# Tuning a minibinder against FliT, two mutations at a time

Target, the flagellar protein FliT from an unclassified Rhodanobacter: MSDSAYAGLQRALDITLQMLAASADGQWQQVAELEAERQPCIRQHGDDQRSRELLTTLHQHNEHLLKRADVAREALERELSQHKYNHRALNVYIASSG

Starting binder, 76 residues: MKKKKKKKKGSSKETKKRLKTILNKLSDIEMLEFGLKLFPLAIKKLSKGEYDKELDKLYEEYEKEYKKKKKRKKKK

Co-folded model of the target and the binder:
Amino acid sequence: MSDSAYAGLQRALDITLQMLAASADGQWQQVAELEAERQPCIRQHGDDQRSRELLTTLHQHNEHLLKRADVAREALERELSQHKYNHRALNVYIASSG
Amino acid sequence: MKKKKKKKKGSSKETKKRLKTILNKLSDIEMLEFGLKLFPLAIKKLSKGEYDKELDKLYEEYEKEYKKKKKRKKKK
């Protein structure tokens, strides 16, 4: 049996831990770059017991990252509200959908 | 820094820079959140129909965010 699928999950865990560290420092661009590196690591995972344990841990950390991202988004949106007298700049950002 | 608060035209320029930084960070977080929400789907052994249903939910949430921004613009 090849261990390359399990090694891919181990690398995904290492990347996820780096994402957690970067997110704690507010480095969301780095977190996004790490996410792009993480995606291919899980494509060939197996169904064995140790792989399930890693996937469970990965899922728990992924939920933690989502929670941190939500908190960071809320904080940034609050800061934008403090600057709402500059709504012209915000309108350019929002209007790009029109 | 005191010089930033004191400048009239420089203050407006510095305010635009700060807002651009915040907007760039929000854009990064929005894209990351979509990827993080796809991650559980990638590690689950869902049937094709279940995967498509969950993917549609994510796209609808993303479109709601877009409509909220449009609604705020429309109010002004």

The site is mostly helical, mixing hydrophobic target residues such as W28, I42, L55, L66 and L76 with polar ones such as H59, N62 and R73. The binder's second helix lies along it. All structures and binding outcomes here are computed, not measured. Each design is compared with the working design, the best so far.

## 1. P40→Q and K45→N

These mutations likely make the binder tighter than the starting sequence. Binder P40 only rests against target H59, whereas glutamine hydrogen-bonds to target H59, N62 and E63. Removing a mid-helix proline may also steady the backbone. Binder N45 gives up lysine's salt bridge to target D47, so Q40 is the more plausible contributor, though neither is tested alone. Both are carried forward.

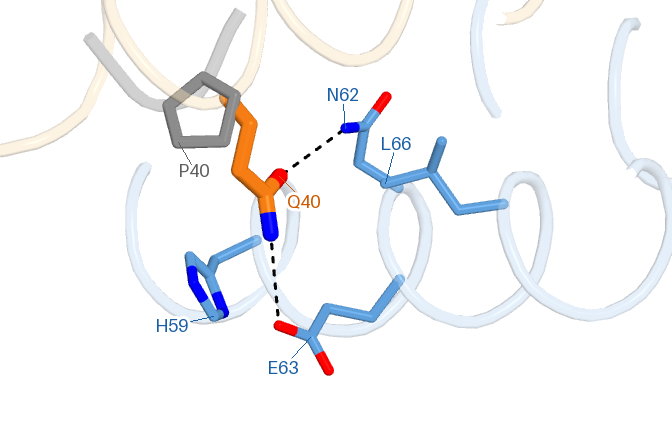
P40→Q beside target H59, N62 and E63, with the old side chain gray, the new one orange and target residues blue. These views use one predicted model apiece and draw its polar contacts as dashes; the text follows the consensus of the predictions, so the two can differ.

## 2. K7→Y and K37→I

The predicted consequence for complex formation is a large loss. Binder position 7, in a loop, has no steady target contact before or after. At binder position 37, isoleucine only grazes target L66, which lysine lay against. The binder shifts, but these small contact changes do not explain so large a drop.

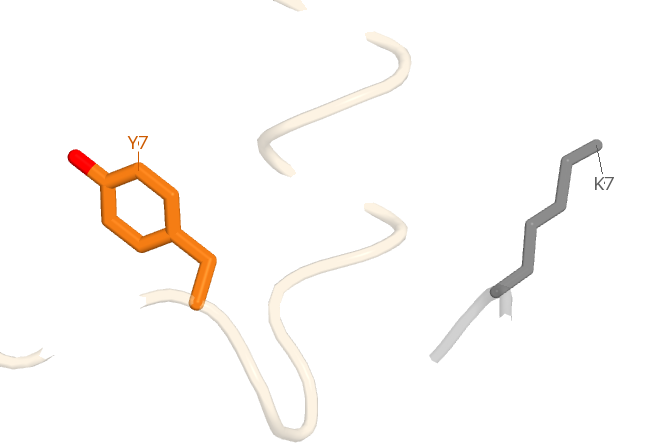
K7→Y, with the old binder laid onto the new pose and no target residue close enough to draw.

## 3. K7→R and L36→I

The computed call is much worse. Binder position 7 again makes no steady contact. Binder L36 packs against target L65 and L66 and hydrogen-bonds through backbone to target N62; isoleucine keeps only L66, and the pose moves. Branching nearer the backbone may fit this spot poorly, although both designs that replace binder K7 also fall.

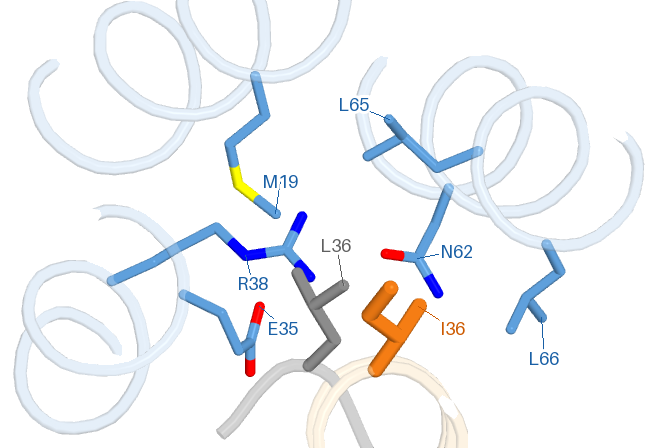
L36→I near target N62, L65 and L66.

## 4. L32→V and S47→L

In silico, this pair looks like a large upgrade. Binder V32 keeps target W28, V31 and A32 while releasing E35. Binder S47 had no steady partner, but leucine packs against target R52 and L55, with a backbone hydrogen bond to R52. The pose shifts, bringing binder A42 and L46 onto target I42. Extra hydrophobic contact and a closer fit may both contribute. Both mutations join the working design.

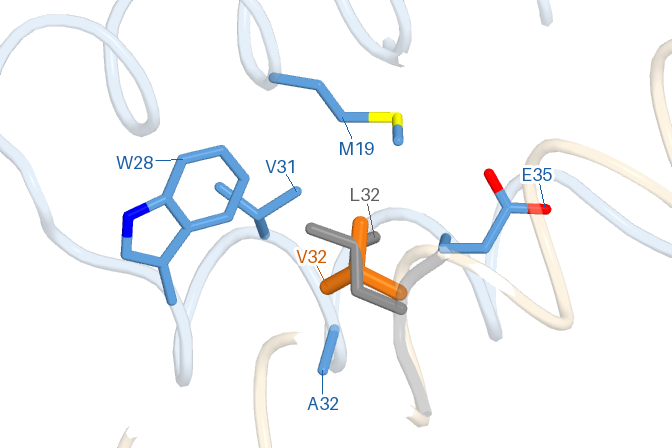
L32→V near target W28, V31, A32 and E35.

## 5. V32→A and K73→R

These mutations likely leave binding neither tighter nor looser. Alanine at binder position 32 loses target W28, while binder R73, on the third helix, gains a hydrogen bond to target Q29. The effects may cancel or both be small. Neither mutation is kept.

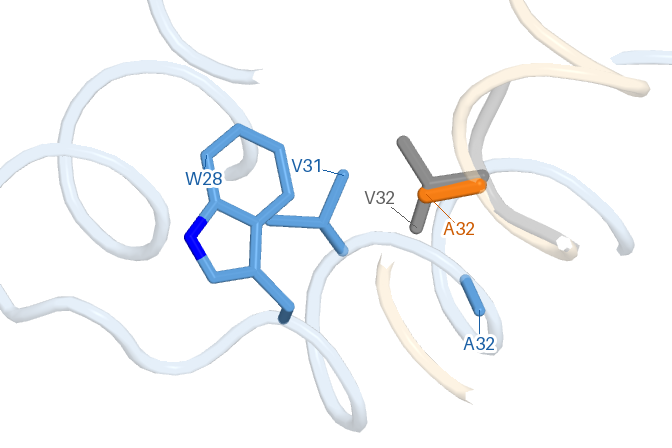
V32→A near target W28, V31 and A32.

## 6. I29→Q and E63→Y

Complex formation is predicted to suffer greatly, and no reliable binding pose emerges. In the working design, binder I29 nestles among target W28, A69, A72 and R73, and binder E63 forms a salt bridge with target R43. A polar amide probably suits that largely nonpolar patch badly, and tyrosine cannot supply the charge. Either could be responsible.

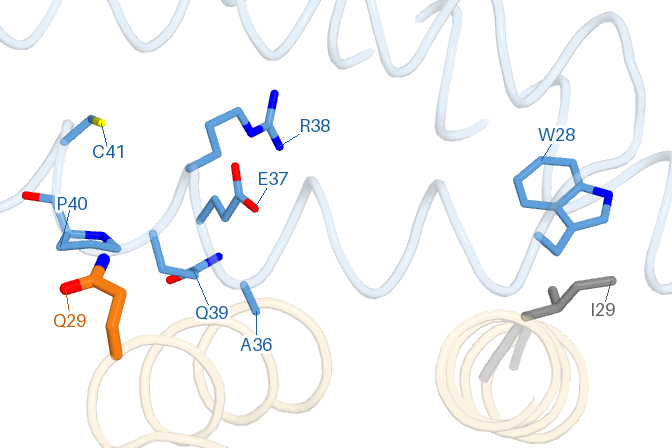
I29→Q, with the variant laid onto the earlier pose and target W28 and A36 through C41 drawn.

## 7. Y62→M and Y66→S

The prediction here is worse. On the third helix, binder Y62 lies against target A36 and Q39 and hydrogen-bonds to the A36 backbone, while binder Y66 covers target E33 and A36. Neither replacement holds a steady contact, suggesting that at least one ring provides useful reach.

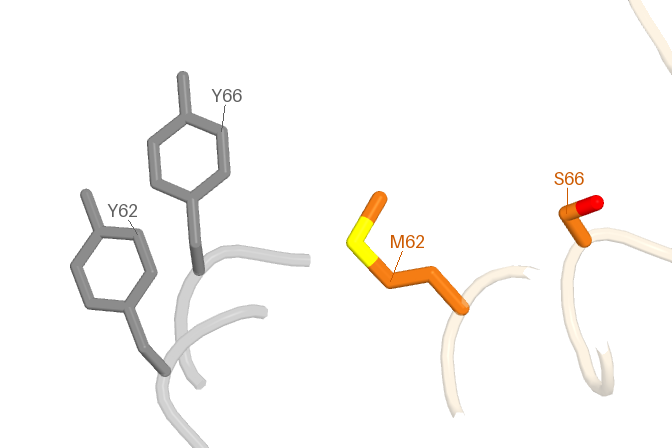
Y62→M and Y66→S, with the old binder laid onto the new pose and no target residue close enough to draw.

## 8. G35→A and Y62→H

Checked computationally, this looks like a large downgrade. Binder G35 makes a backbone hydrogen bond to target Q39; alanine instead presses on target E35, and the pose shifts. Binder H62 loses the tyrosine's contacts. The drop exceeds that of design 7, so the added methyl group may be crowding a close approach between helices.

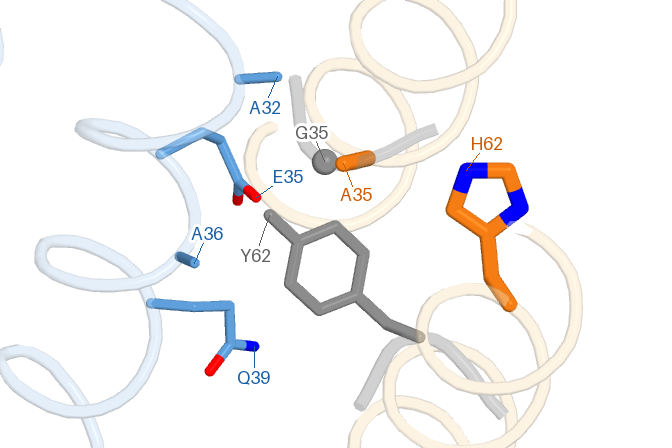
G35→A and Y62→H near target A32, E35, A36 and Q39.

## 9. K8→H and L38→I

The binder likely holds about as tightly as before. Binder K8, in a loop, only brushes target N91, so histidine has little to lose. Binder I38 has less contact with target Q39 than leucine does, apparently at little cost. The working design stays.

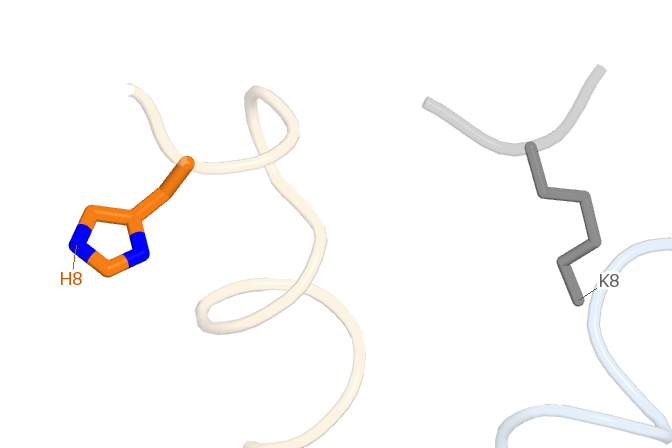
K8→H, with the old binder laid onto the new pose and no target residue close enough to draw.

## 10. E33→Y and A42→I

The modelled effect on complex formation is negligible. Binder E33 forms a salt bridge with target R73 but sits near the like charge of target D70. Tyrosine removes both interactions and packs against target L66 and D70, perhaps an even trade. Isoleucine at binder position 42 meets target I42, as alanine already does. Neither is kept.

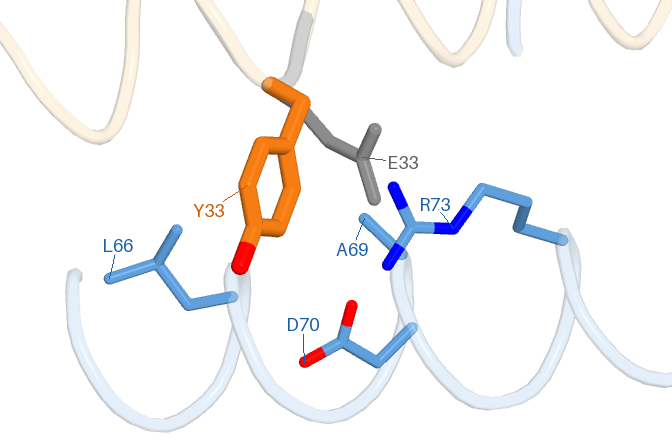
E33→Y near target L66, A69, D70 and R73.

## 11. I22→Q and K25→I

The computed call is no difference. Binder Q22 keeps isoleucine's contacts with target L76 and L80 and hydrogen-bonds to target E79, which may offset its greater polarity. Binder I25 rests on target L76, as lysine does. The working design is unchanged.

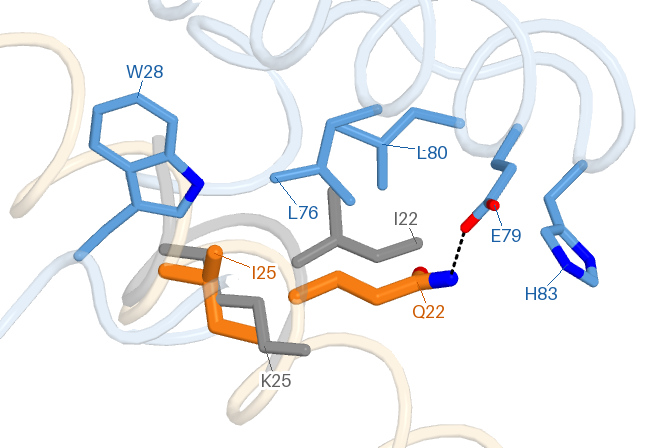
I22→Q and K25→I near target L76, E79 and L80.

## 12. L36→N and Y66→F

In silico, this pair looks like a severe downgrade, with no trustworthy pose. Binder Y66 loses only its hydroxyl, whereas binder N36 puts a short polar group where leucine met target L65 and L66. Together with design 3, this suggests a need for leucine's shape and hydrophobicity, though no design isolates it.

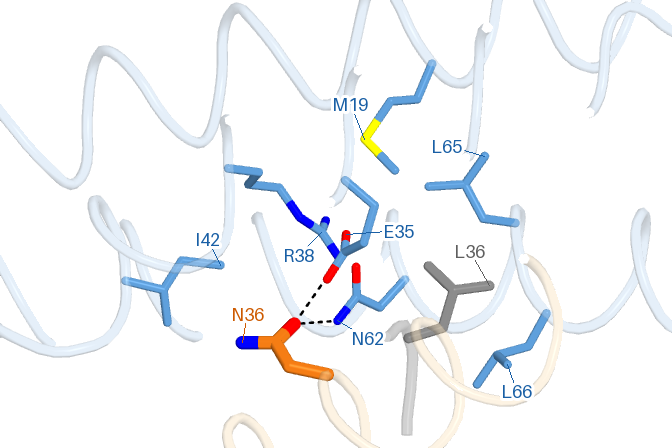
L36→N near target M19, N62, L65 and L66.

## 13. I29→V and L38→F

These mutations likely make the binder much looser. Binder V29, one carbon shorter, keeps target W28, A69 and R73 but loses A72. Binder F38 hardly reaches target Q39. A similar loss at position 38 is tolerated in design 9, which points toward an underfilled patch at 29, although the bulky ring may also hurt.

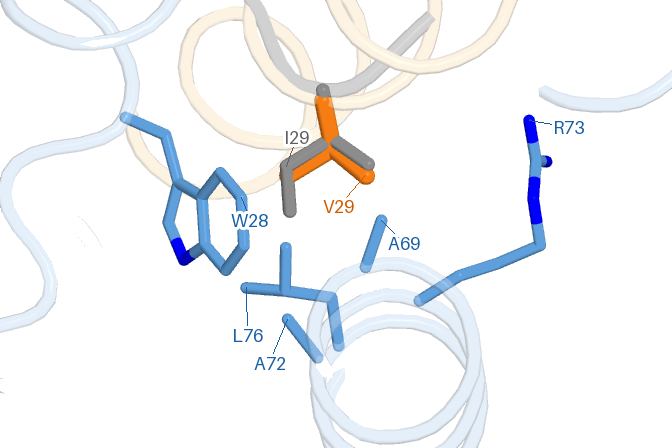
I29→V near target W28, A69, A72 and R73.

## 14. L46→M and Y62→S

The expected consequence for the complex is a loss. Binder M46 preserves leucine's contacts with target I42, H45 and L55. Binder S62 loses target A36 and only skims Q39, and binder G35 loses its hydrogen bond to that glutamine. All three replacements of binder Y62 accompany a decline, suggesting that its ring and hydroxyl matter.

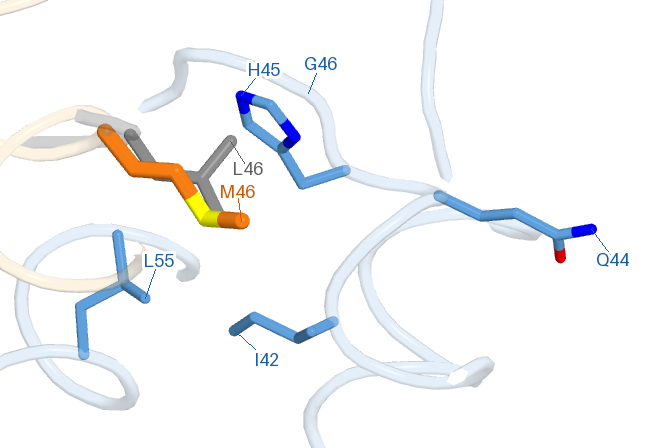
L46→M near target I42, H45 and L55.

## 15. D28→F and I43→M

The predicted verdict is far worse. Binder F28 meets target W28 and Q29, as aspartate does. Binder M43 keeps target L58 and H59 but trades L55 for I42 and N62. Binder L47 stops packing on target R52, and binder Y62 leaves target A36. Either larger side chain may disturb the fit.

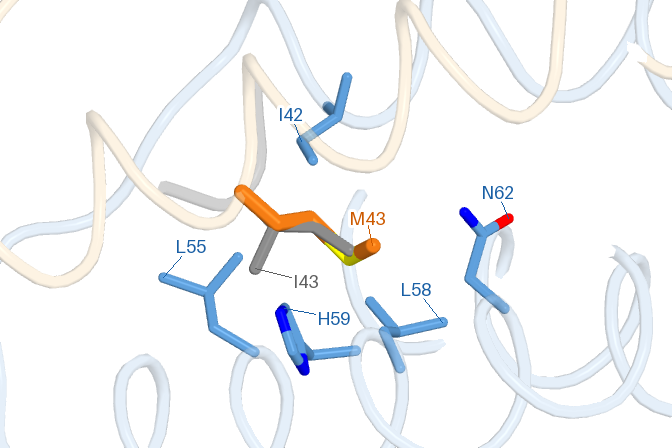
I43→M near target I42, L55, L58, H59 and N62.

## 16. K37→I and Y59→I

Modelled together, these look like a downgrade. Binder position 37 scarcely touches target L66 with either residue. Binder Y59 lies against target R43, a good partner for an aromatic ring, while isoleucine only brushes target Q39. That loss may explain the result, but K37→I also features in the decline of design 2.

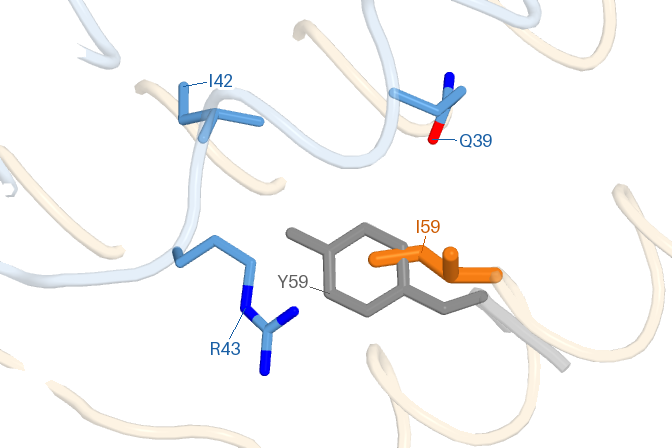
Y59→I near target Q39, I42 and R43.

## 17. K25→F and Y51→N

Binding likely becomes neither tighter nor looser. Binder F25 keeps the contact with target L76, and binder N51, in a loop, gives up tyrosine's contact with target H45. New contacts appear with target H87, L90 and N91 without a net predicted benefit. Neither mutation is kept.

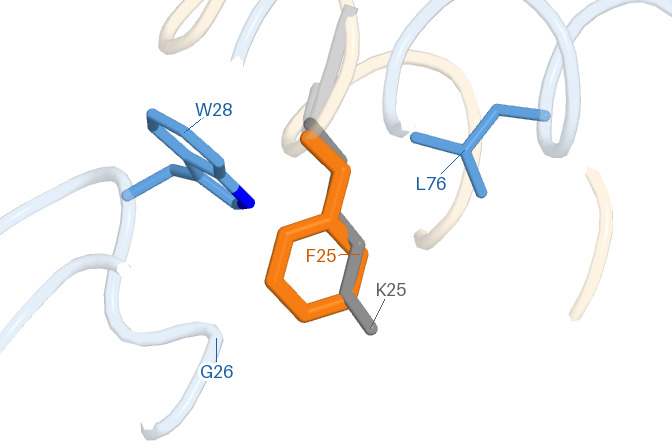
K25→F near target G26, W28 and L76.

## 18. L26→Y and L46→F

Complex formation is predicted to be about the same. Binder Y26 retains target R73, L76 and E77 and adds a hydrogen bond to E77. Binder F46 keeps leucine's partners and also reaches target A5, L9, Q44 and G46, but binder L47 loses its hydrogen bond to target R52. More contacts need not mean tighter predicted binding, and the working design stays.

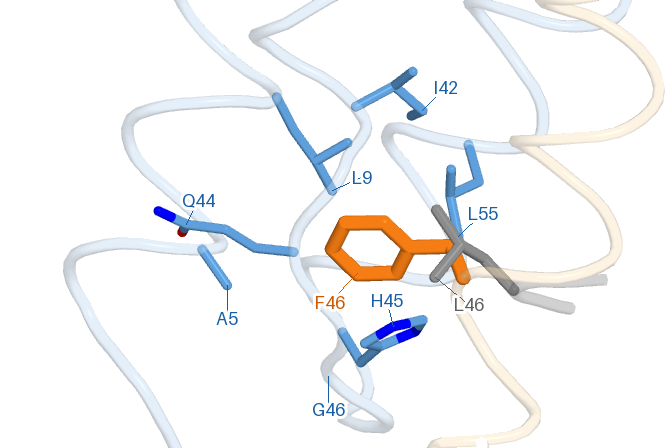
L46→F near target A5, L9, I42, H45 and L55.

## What this target wants

The best overall is design 4, carrying L32→V, P40→Q, K45→N and S47→L. It is predicted to bind far better than the start, with a confidently modelled interface.

Final binder: MKKKKKKKKGSSKETKKRLKTILNKLSDIEMVEFGLKLFQLAIKNLLKGEYDKELDKLYEEYEKEYKKKKKRKKKK

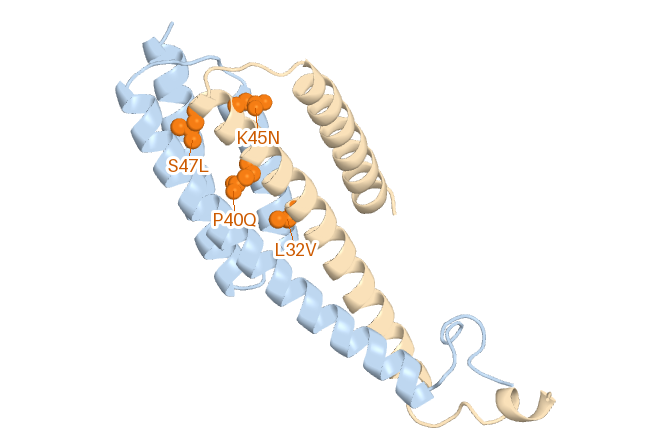
The final complex, with the target pale blue, the binder pale orange and side chains that differ from the start as orange spheres.

Because mutations come in pairs, preferences at single positions are inferences. The predictions favor a closely fitted hydrophobic face on the binder's second helix: I29 against target W28 and A72, a compact V32 against target V31, L36 against target L65 and L66, and I43 and L47 around target L55. They also favor binder Q40 for hydrogen bonds to target H59, N62 and E63, glycine at binder position 35, and binder Y62, perhaps supported by Y59 and Y66.

Binder positions 22, 25, 26, 33, 42 and 46 tolerate the substitutions tried, without predicted gain. The predictions argue against polar residues or even subtle reshaping at binder positions 29 and 36, and against removing the third helix's contacting tyrosines. Replacing binder K7 or K37, or enlarging D28 and I43 together, also calls for caution.